# Side-chain replacements in a minibinder against YqfC

The surface that the binder covered on sporulation protein YqfC, from an unclassified Candidatus Arthromitus, was made of β-strands and their adjoining loops. It offered hydrophobic side chains, bordered by polar ones, and backbone groups available for hydrogen bonding. All structures and binding effects described here were predicted by computation, and none was measured in an experiment.

Target sequence: MGKFIDDIKDVMVNKLDIPREIVKNSYKVIIDGDEFITIENHKGILKFQSDEIILRVDGGNFIIKGSKFVIVYISGKTIKLMGNIRGVNYDQL

Starting binder: NANFDAAEYNDPEYQKAAKEPLKVDPDADPEEFIEDLEDVIEILEEFLEALDEAEEEGGDPEEIEERRAFIQANIKKLKRGLKVLRQ

A model of the two together, with the target as the first chain:
């Protein structure tokens, strides 16, 4: 049963255009007003500058634009920042 | 941005956030939290090394110093967190 189900899931992912986040673990972003942003399940920090922070996430890059960012929490693959958030983008790779 | 570091450093809300202790999950294993902090510090120090290389290759000194100061301020906060946890 398990092997047969896993084979069916592989076929569905590869041939039925199922969104990747359903099959693979996705990241989560939490924005509290314009002051706090938390990213869960990121895959690393690619850029860390006063006006732009880029995190690697599943399937692409998550880009945070703003100013005066300060790290306020780190645990595992979660990072929380305080700062002035002007915008966020997801760039698919 | 002639005085970015001075003006931004003197912002009361920035200084308050930069000086506040890192938040800690009281149920977390302290050794795992220390390890997570060390991992992020290592990544940030790699960015500092990249800035050192850019400066040696003739990069704009004012831009490089601004980026260095920003990264160093965050490393300083993380290192203060490590110091408290190891006491």
């Amino acid at each position: 049963m398990g092997k047969f189900i896993d084979d069916i899931k592989d076929v569905m992912v590869n041939k039925l255009d199922i969104p990747r986040e359903i099959v693979k673990n996705s990241y989560k972003v939490i924005i509290d007003g314009d002051e706090f942003i938390t990213i869960e399940n990121h895959k690393g920090i690619l850029k860390f500058q006063s006006d732009e922070i880029i995190l690697r996430v599943d399937g692409g890059n998550f880009i945070i634009k703003g100013s005066k960012f300060v790290i306020v929490y780190i645990s595992g693959k979660t990072i929380k920042l305080m700062g002035n958030i002007r915008g966020v983008n997801y760039d698919q790779l | 941005n002639a005085n970015f570091d001075a003006a931004e450093y003197n912002d009361p809300e920035y200084q308050k956030a930069a000086k506040e202790p890192l938040k800690v999950d009281p149920d977390a294993d302290p050794e795992e939290f220390i390890e997570d902090l060390e991992d992020v510090i290592e990544i940030l120090e790699e960015f500092l090394e990249a800035l050192d290389e850019a400066e040696e290759e003739g990069g704009d000194p004012e831009e490089i110093e601004e980026r260095r100061a920003f990264i160093q301020a965050n490393i300083k906060k993380l290192k203060r967190g490590l110091k408290v946890l190891r006491q």

The 87-residue binder met this surface mainly with its third and fourth helices, joined by its first two helices and nearby loops. Each trial made one or two replacements in the incumbent, the best design so far, and was judged against it.

Trial 1. The replacements N74W and K77L, both in helix 4, were predicted to diminish binding greatly. Binder N74 and K77 had each hydrogen-bonded to the backbone of target I71 while resting against target F48 and V70, respectively. The variant could not be placed reliably on the target. Leucine has no side-chain donor and tryptophan is much bulkier than asparagine, so lost bonds and crowding were both plausible causes. The starting design remained the incumbent.

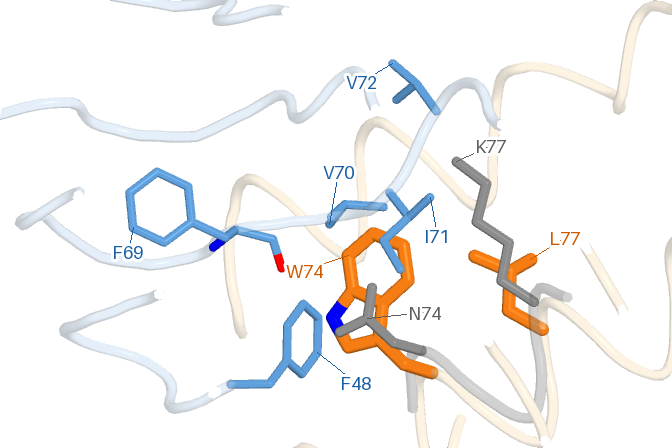
N74W and K77L, overlaid on the earlier pose near target F48, V70 and I71, with old side chains in gray, new ones in orange and target residues in blue. Dashes in these pictures mark polar contacts in a single prediction; the text counts only contacts that most of the models share.

Trial 2. L37M in helix 3, together with F70L in helix 4, came out far behind in the prediction. Binder L37 had touched target I74, and the F70 ring had lain across target F48, Q49, S50 and F69. No dependable arrangement of the complex emerged. Leucine may have covered that broad patch poorly, although the methionine could also have been responsible. Neither was kept.

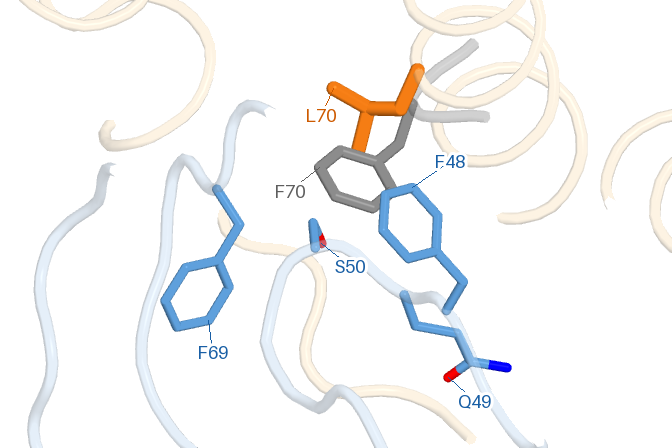
F70L, overlaid on the earlier pose beside target F48, Q49, S50 and F69.

Trial 3. L78V in helix 4 left predicted binding about the same. Leucine had reached target I71 and I74, whereas the shorter valine reached only I74. Binder K23 also came near the similarly charged target K80. The position appeared to tolerate a smaller hydrophobic group, but the incumbent stood.

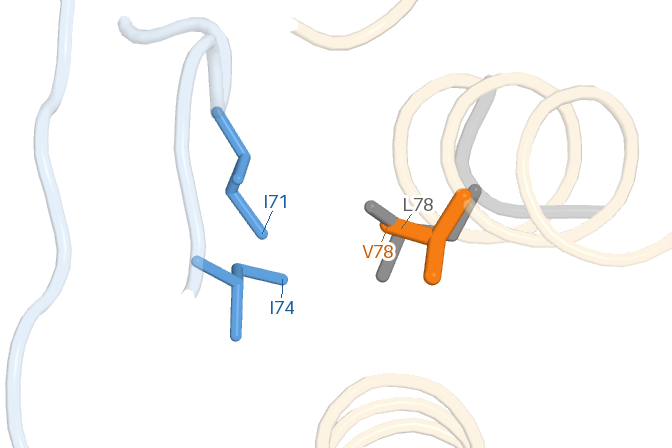
L78V beside target I71 and I74.

Trial 4. On its own, N74D was expected to hurt binding severely. The binder's asparagine had leaned on target F48 and bonded to the backbone of target I71; with aspartate, the binder's placement became uncertain. Aspartate is nearly the same size, but it is charged and cannot donate a hydrogen bond to a backbone carbonyl. This suggested that the site needed a neutral donor, and asparagine stayed.

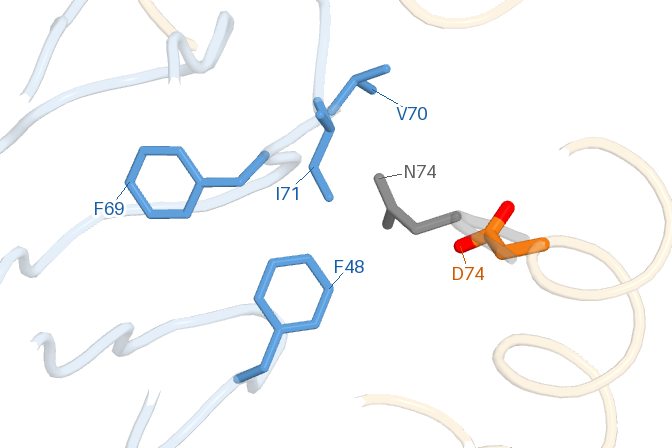
N74D, overlaid on the earlier pose near target F48, F69, V70 and I71.

Trial 5. Pairing E8D in helix 1 with F47I in helix 3 was predicted to diminish binding sharply. Binder E8 had lain against target K68, and F47 had spanned target I45, L46, K47 and F48. The variant's contacts were too uncertain to interpret. A branched isoleucine was probably a poor substitute for the flat ring, though the shorter acid may have contributed. Both were discarded.

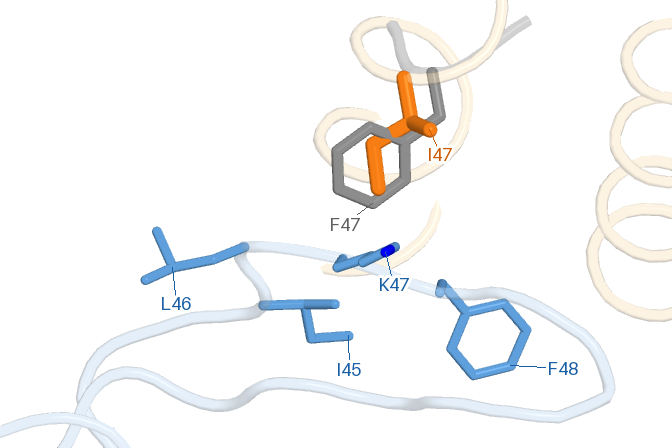
F47I beside target I45, L46, K47 and F48.

Trial 6. L37A came out behind in the prediction and was not kept. Alanine lacked leucine's contact with target I74, and binder L78 also lost its hold on target I71 and I74. L37 therefore seemed both to cover the target and to support the packing of the neighboring helix.

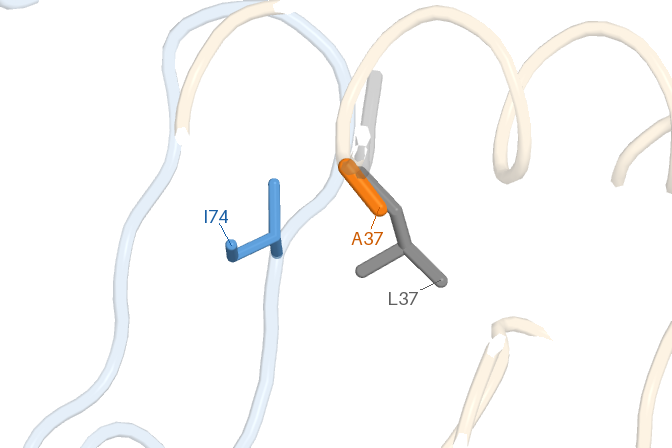
L37A beside target I74.

Trial 7. The prediction for R67K, in helix 4, was essentially unchanged. Lysine still lay against target Q49 but lacked arginine's hydrogen bond to it. That bond apparently added little, as often happens when water can take a partner's place. The incumbent was retained.

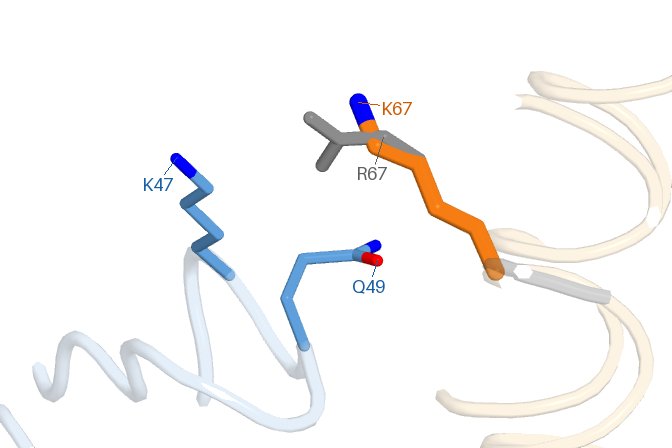
R67K near target K47 and Q49.

Trial 8. K23G, in the loop before helix 3, and R67N were together predicted to boost binding. Binder G23 kept the backbone hydrogen bond to target V72 while giving up lysine's contact with target Y73. Binder N67 stayed against target Q49 and exchanged the hydrogen bond there for bonds to the side chain and backbone of target S50. The short amide may have suited that loop, or glycine may have eased the backbone pairing; the trial could not separate the two. This variant became the incumbent.

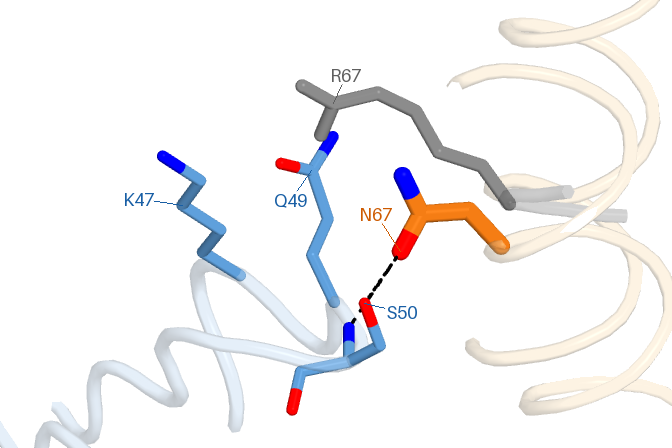
R67N near target K47, Q49 and S50.

Trial 9. With F47V and the helix 4 replacement E65A, the design came out far behind in the prediction. Valine only grazed target F48, where the ring had covered target I45 through F48. Binder position 65 made no lasting target contact in either form. New contacts from binder F33 to target S75 and from binder I71 to target F48 did not compensate. Loss of the ring was the likelier cause, though it was not isolated, and the pair was dropped.

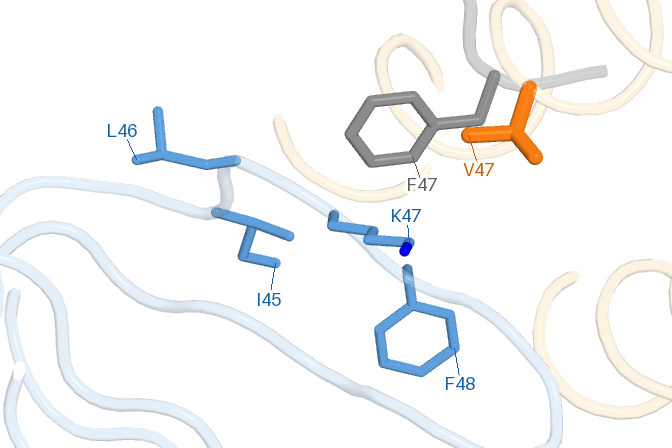
F47V beside target I45, L46, K47 and F48.

Trial 10. Y9F in helix 1 and I71V in helix 4 were expected to hurt binding greatly. Binder position 9 had no persistent target contact before or after, and shortening binder I71 removed only a glancing touch on target F48. These contacts did not explain so large an effect. Neither replacement was carried forward.

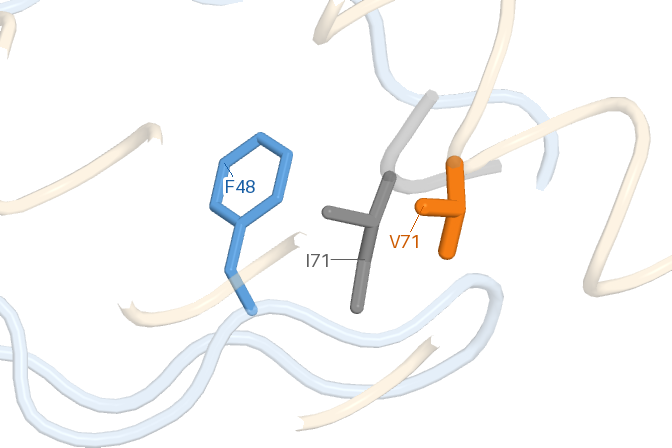
Binder I71V beside target F48.

Trial 11. F47T, made alone, was predicted to diminish binding. The small, polar threonine held none of the ring's contacts with target I45 through F48, and binder N67 lost its hydrogen bond to the side chain of target S50. This single replacement supported what trials 5 and 9 had only suggested, that the site favored a broad aromatic surface. Phenylalanine stayed.

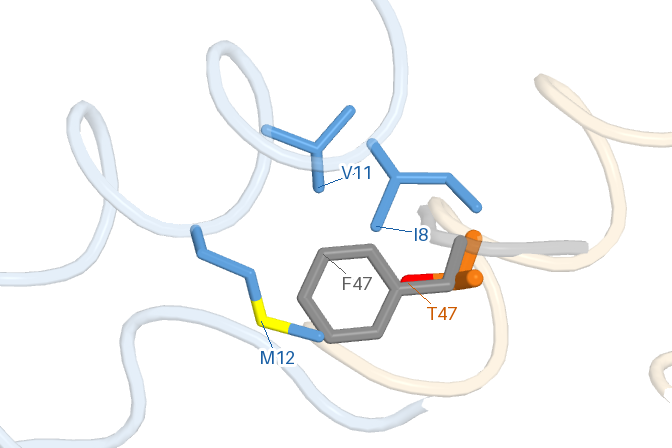
F47T, with the old binder overlaid on the new pose and target I8, V11 and M12 drawn.

Trial 12. E20R, in the loop after helix 2, came out level in the prediction. Glutamate had made no sustained target contact, and arginine merely brushed target F36 and M82. The position seemed too peripheral for even a charge reversal to matter, and the incumbent stood.

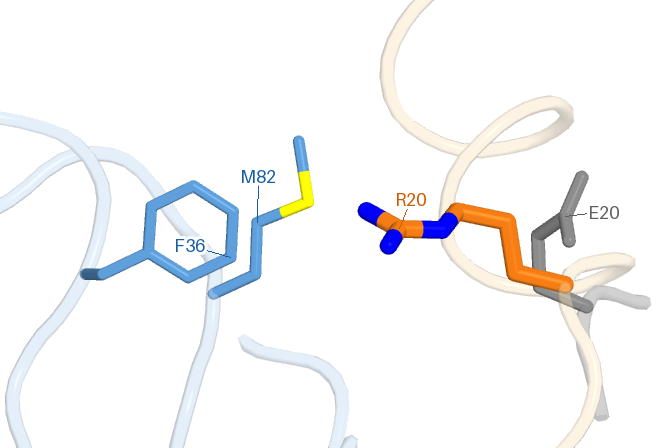
E20R near target F36 and M82.

Trial 13. I43V in helix 3 was expected neither to help nor to hurt. Both side chains only skimmed target I45, so isoleucine's extra carbon probably buried little target surface. The replacement was not adopted.

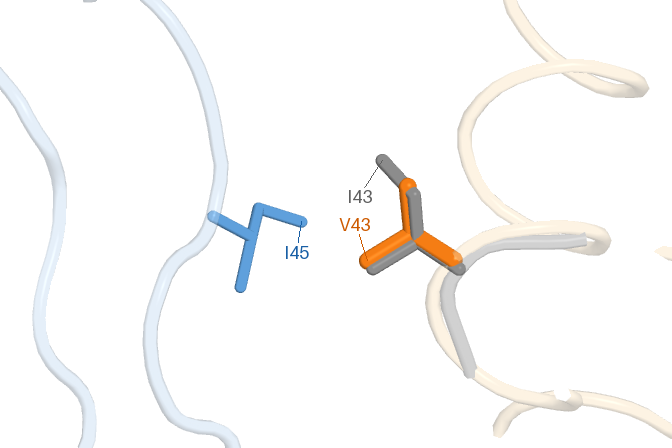
I43V beside target I45.

Trial 14. L78V, now made in the incumbent carrying G23 and N67, again left predicted binding about the same. Valine kept the contact with target I74 and lost that with target I71, while binder F33 gained one with target S75. The agreement with trial 3 suggested that leucine's full reach was dispensable, but with no gain, leucine remained.

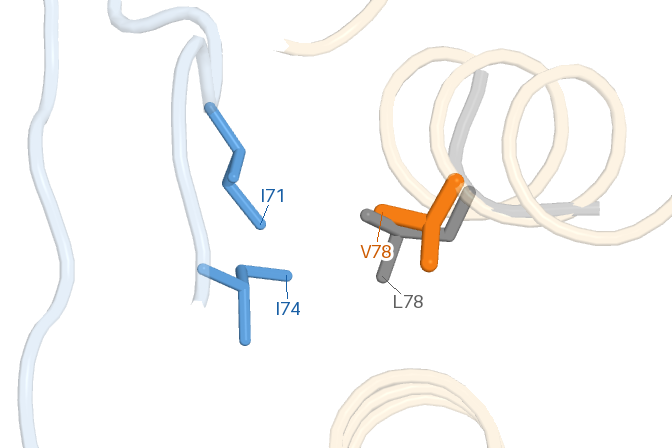
L78V with target I71 and I74.

Trial 15. F70R was predicted to diminish binding severely and was set aside. Phenylalanine had covered target F48, Q49, S50 and F69, but the arginine variant found no convincing position on the target. A flexible, charged side chain was presumably costly to bury beside the target's aromatic rings.

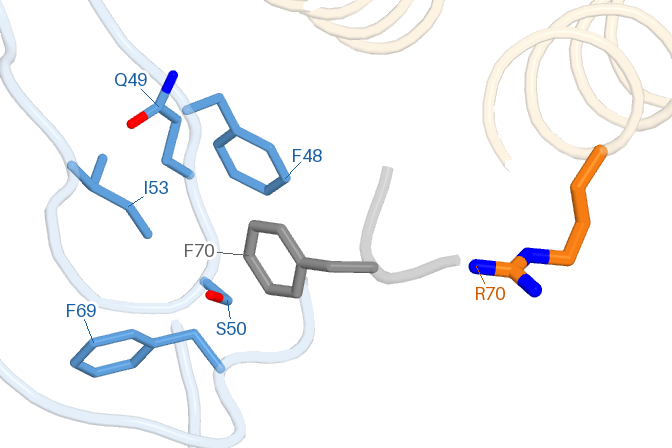
F70R, overlaid on the earlier pose near target F48, Q49, S50, I53 and F69.

Trial 16. The helix 3 replacement L44Y came out far behind in the prediction. Leucine had sat against target F48, and with tyrosine the complex could not be modelled with confidence. The larger ring and its hydroxyl may not have fitted the space available. Leucine was retained.

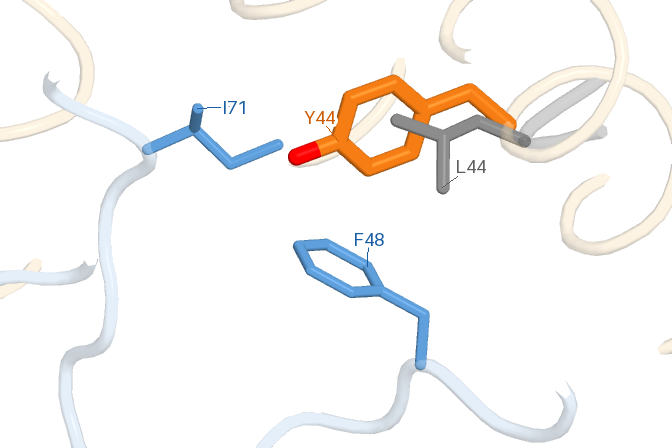
L44Y, overlaid on the earlier pose beside target F48 and I71.

Trial 17. F33L, near the start of helix 3, was expected to help binding. Phenylalanine had rested on target I74, whereas leucine lay against target S75. The preceding binder loop also engaged more fully: L22 met target Y73, G23 added a backbone-to-backbone hydrogen bond with target I74, and the backbone of D25 bonded to target Y73. The smaller side chain may have let this loop settle along the target strand. The variant became the incumbent.

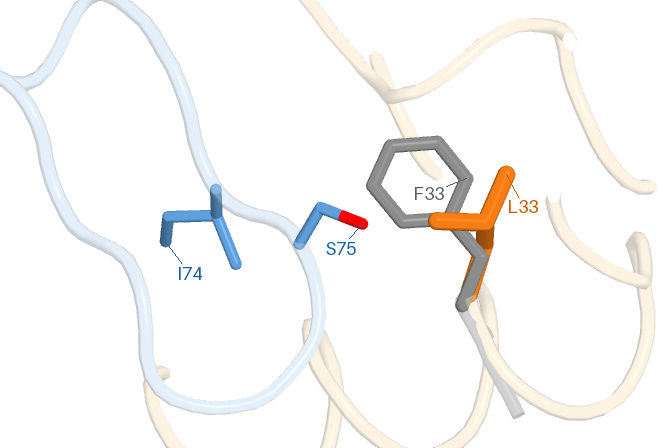
F33L beside target I74 and S75.

Trial 18. A50E in helix 3 made no appreciable difference to predicted binding. Neither alanine nor glutamate held a contact with the target, so the added charge probably remained in solvent. The incumbent was unchanged.

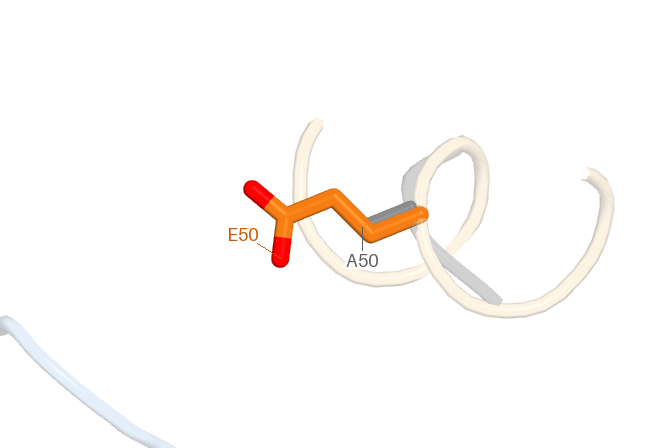
A50E, with no target residue near enough to be drawn.

The best design overall was that of trial 17, carrying K23G, F33L and R67N. It came out far ahead of the starting design in the prediction, and its interface was modelled with confidence.

Final binder: NANFDAAEYNDPEYQKAAKEPLGVDPDADPEELIEDLEDVIEILEEFLEALDEAEEEGGDPEEIEENRAFIQANIKKLKRGLKVLRQ

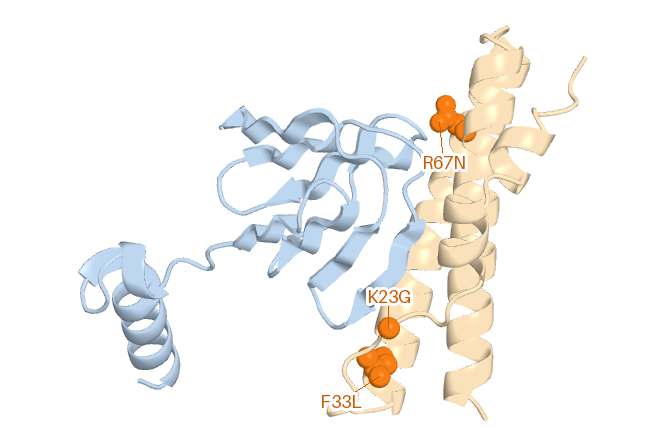
The final complex, with the target in pale blue, the binder in pale orange and side chains that differ from the start as orange spheres.

Against this target, the predictions favored a hydrophobic center fitted around target F48, with phenylalanines at binder positions 47 and 70 and leucine at 44. Binder L37 and V40 extended that surface over target I74. The target's exposed backbone was best met by hydrogen-bond partners, especially a neutral amide at binder position 74 for target I71. Binder K77 shared that role and D36 bonded to target G76, though neither was tested alone.

At the margins, the predictions favored leucine over phenylalanine at binder position 33, a loop paired with the backbone of target V72 and I74, and the combination of binder G23 with N67, the latter facing target S50. They tolerated the replacements tried at binder positions 20, 43, 50 and 78 without gain. They argued against small side chains at binder positions 37 and 47, tyrosine at 44, and charge at 70 or 74, and also against pairing Y9F with I71V, conservative as those replacements looked.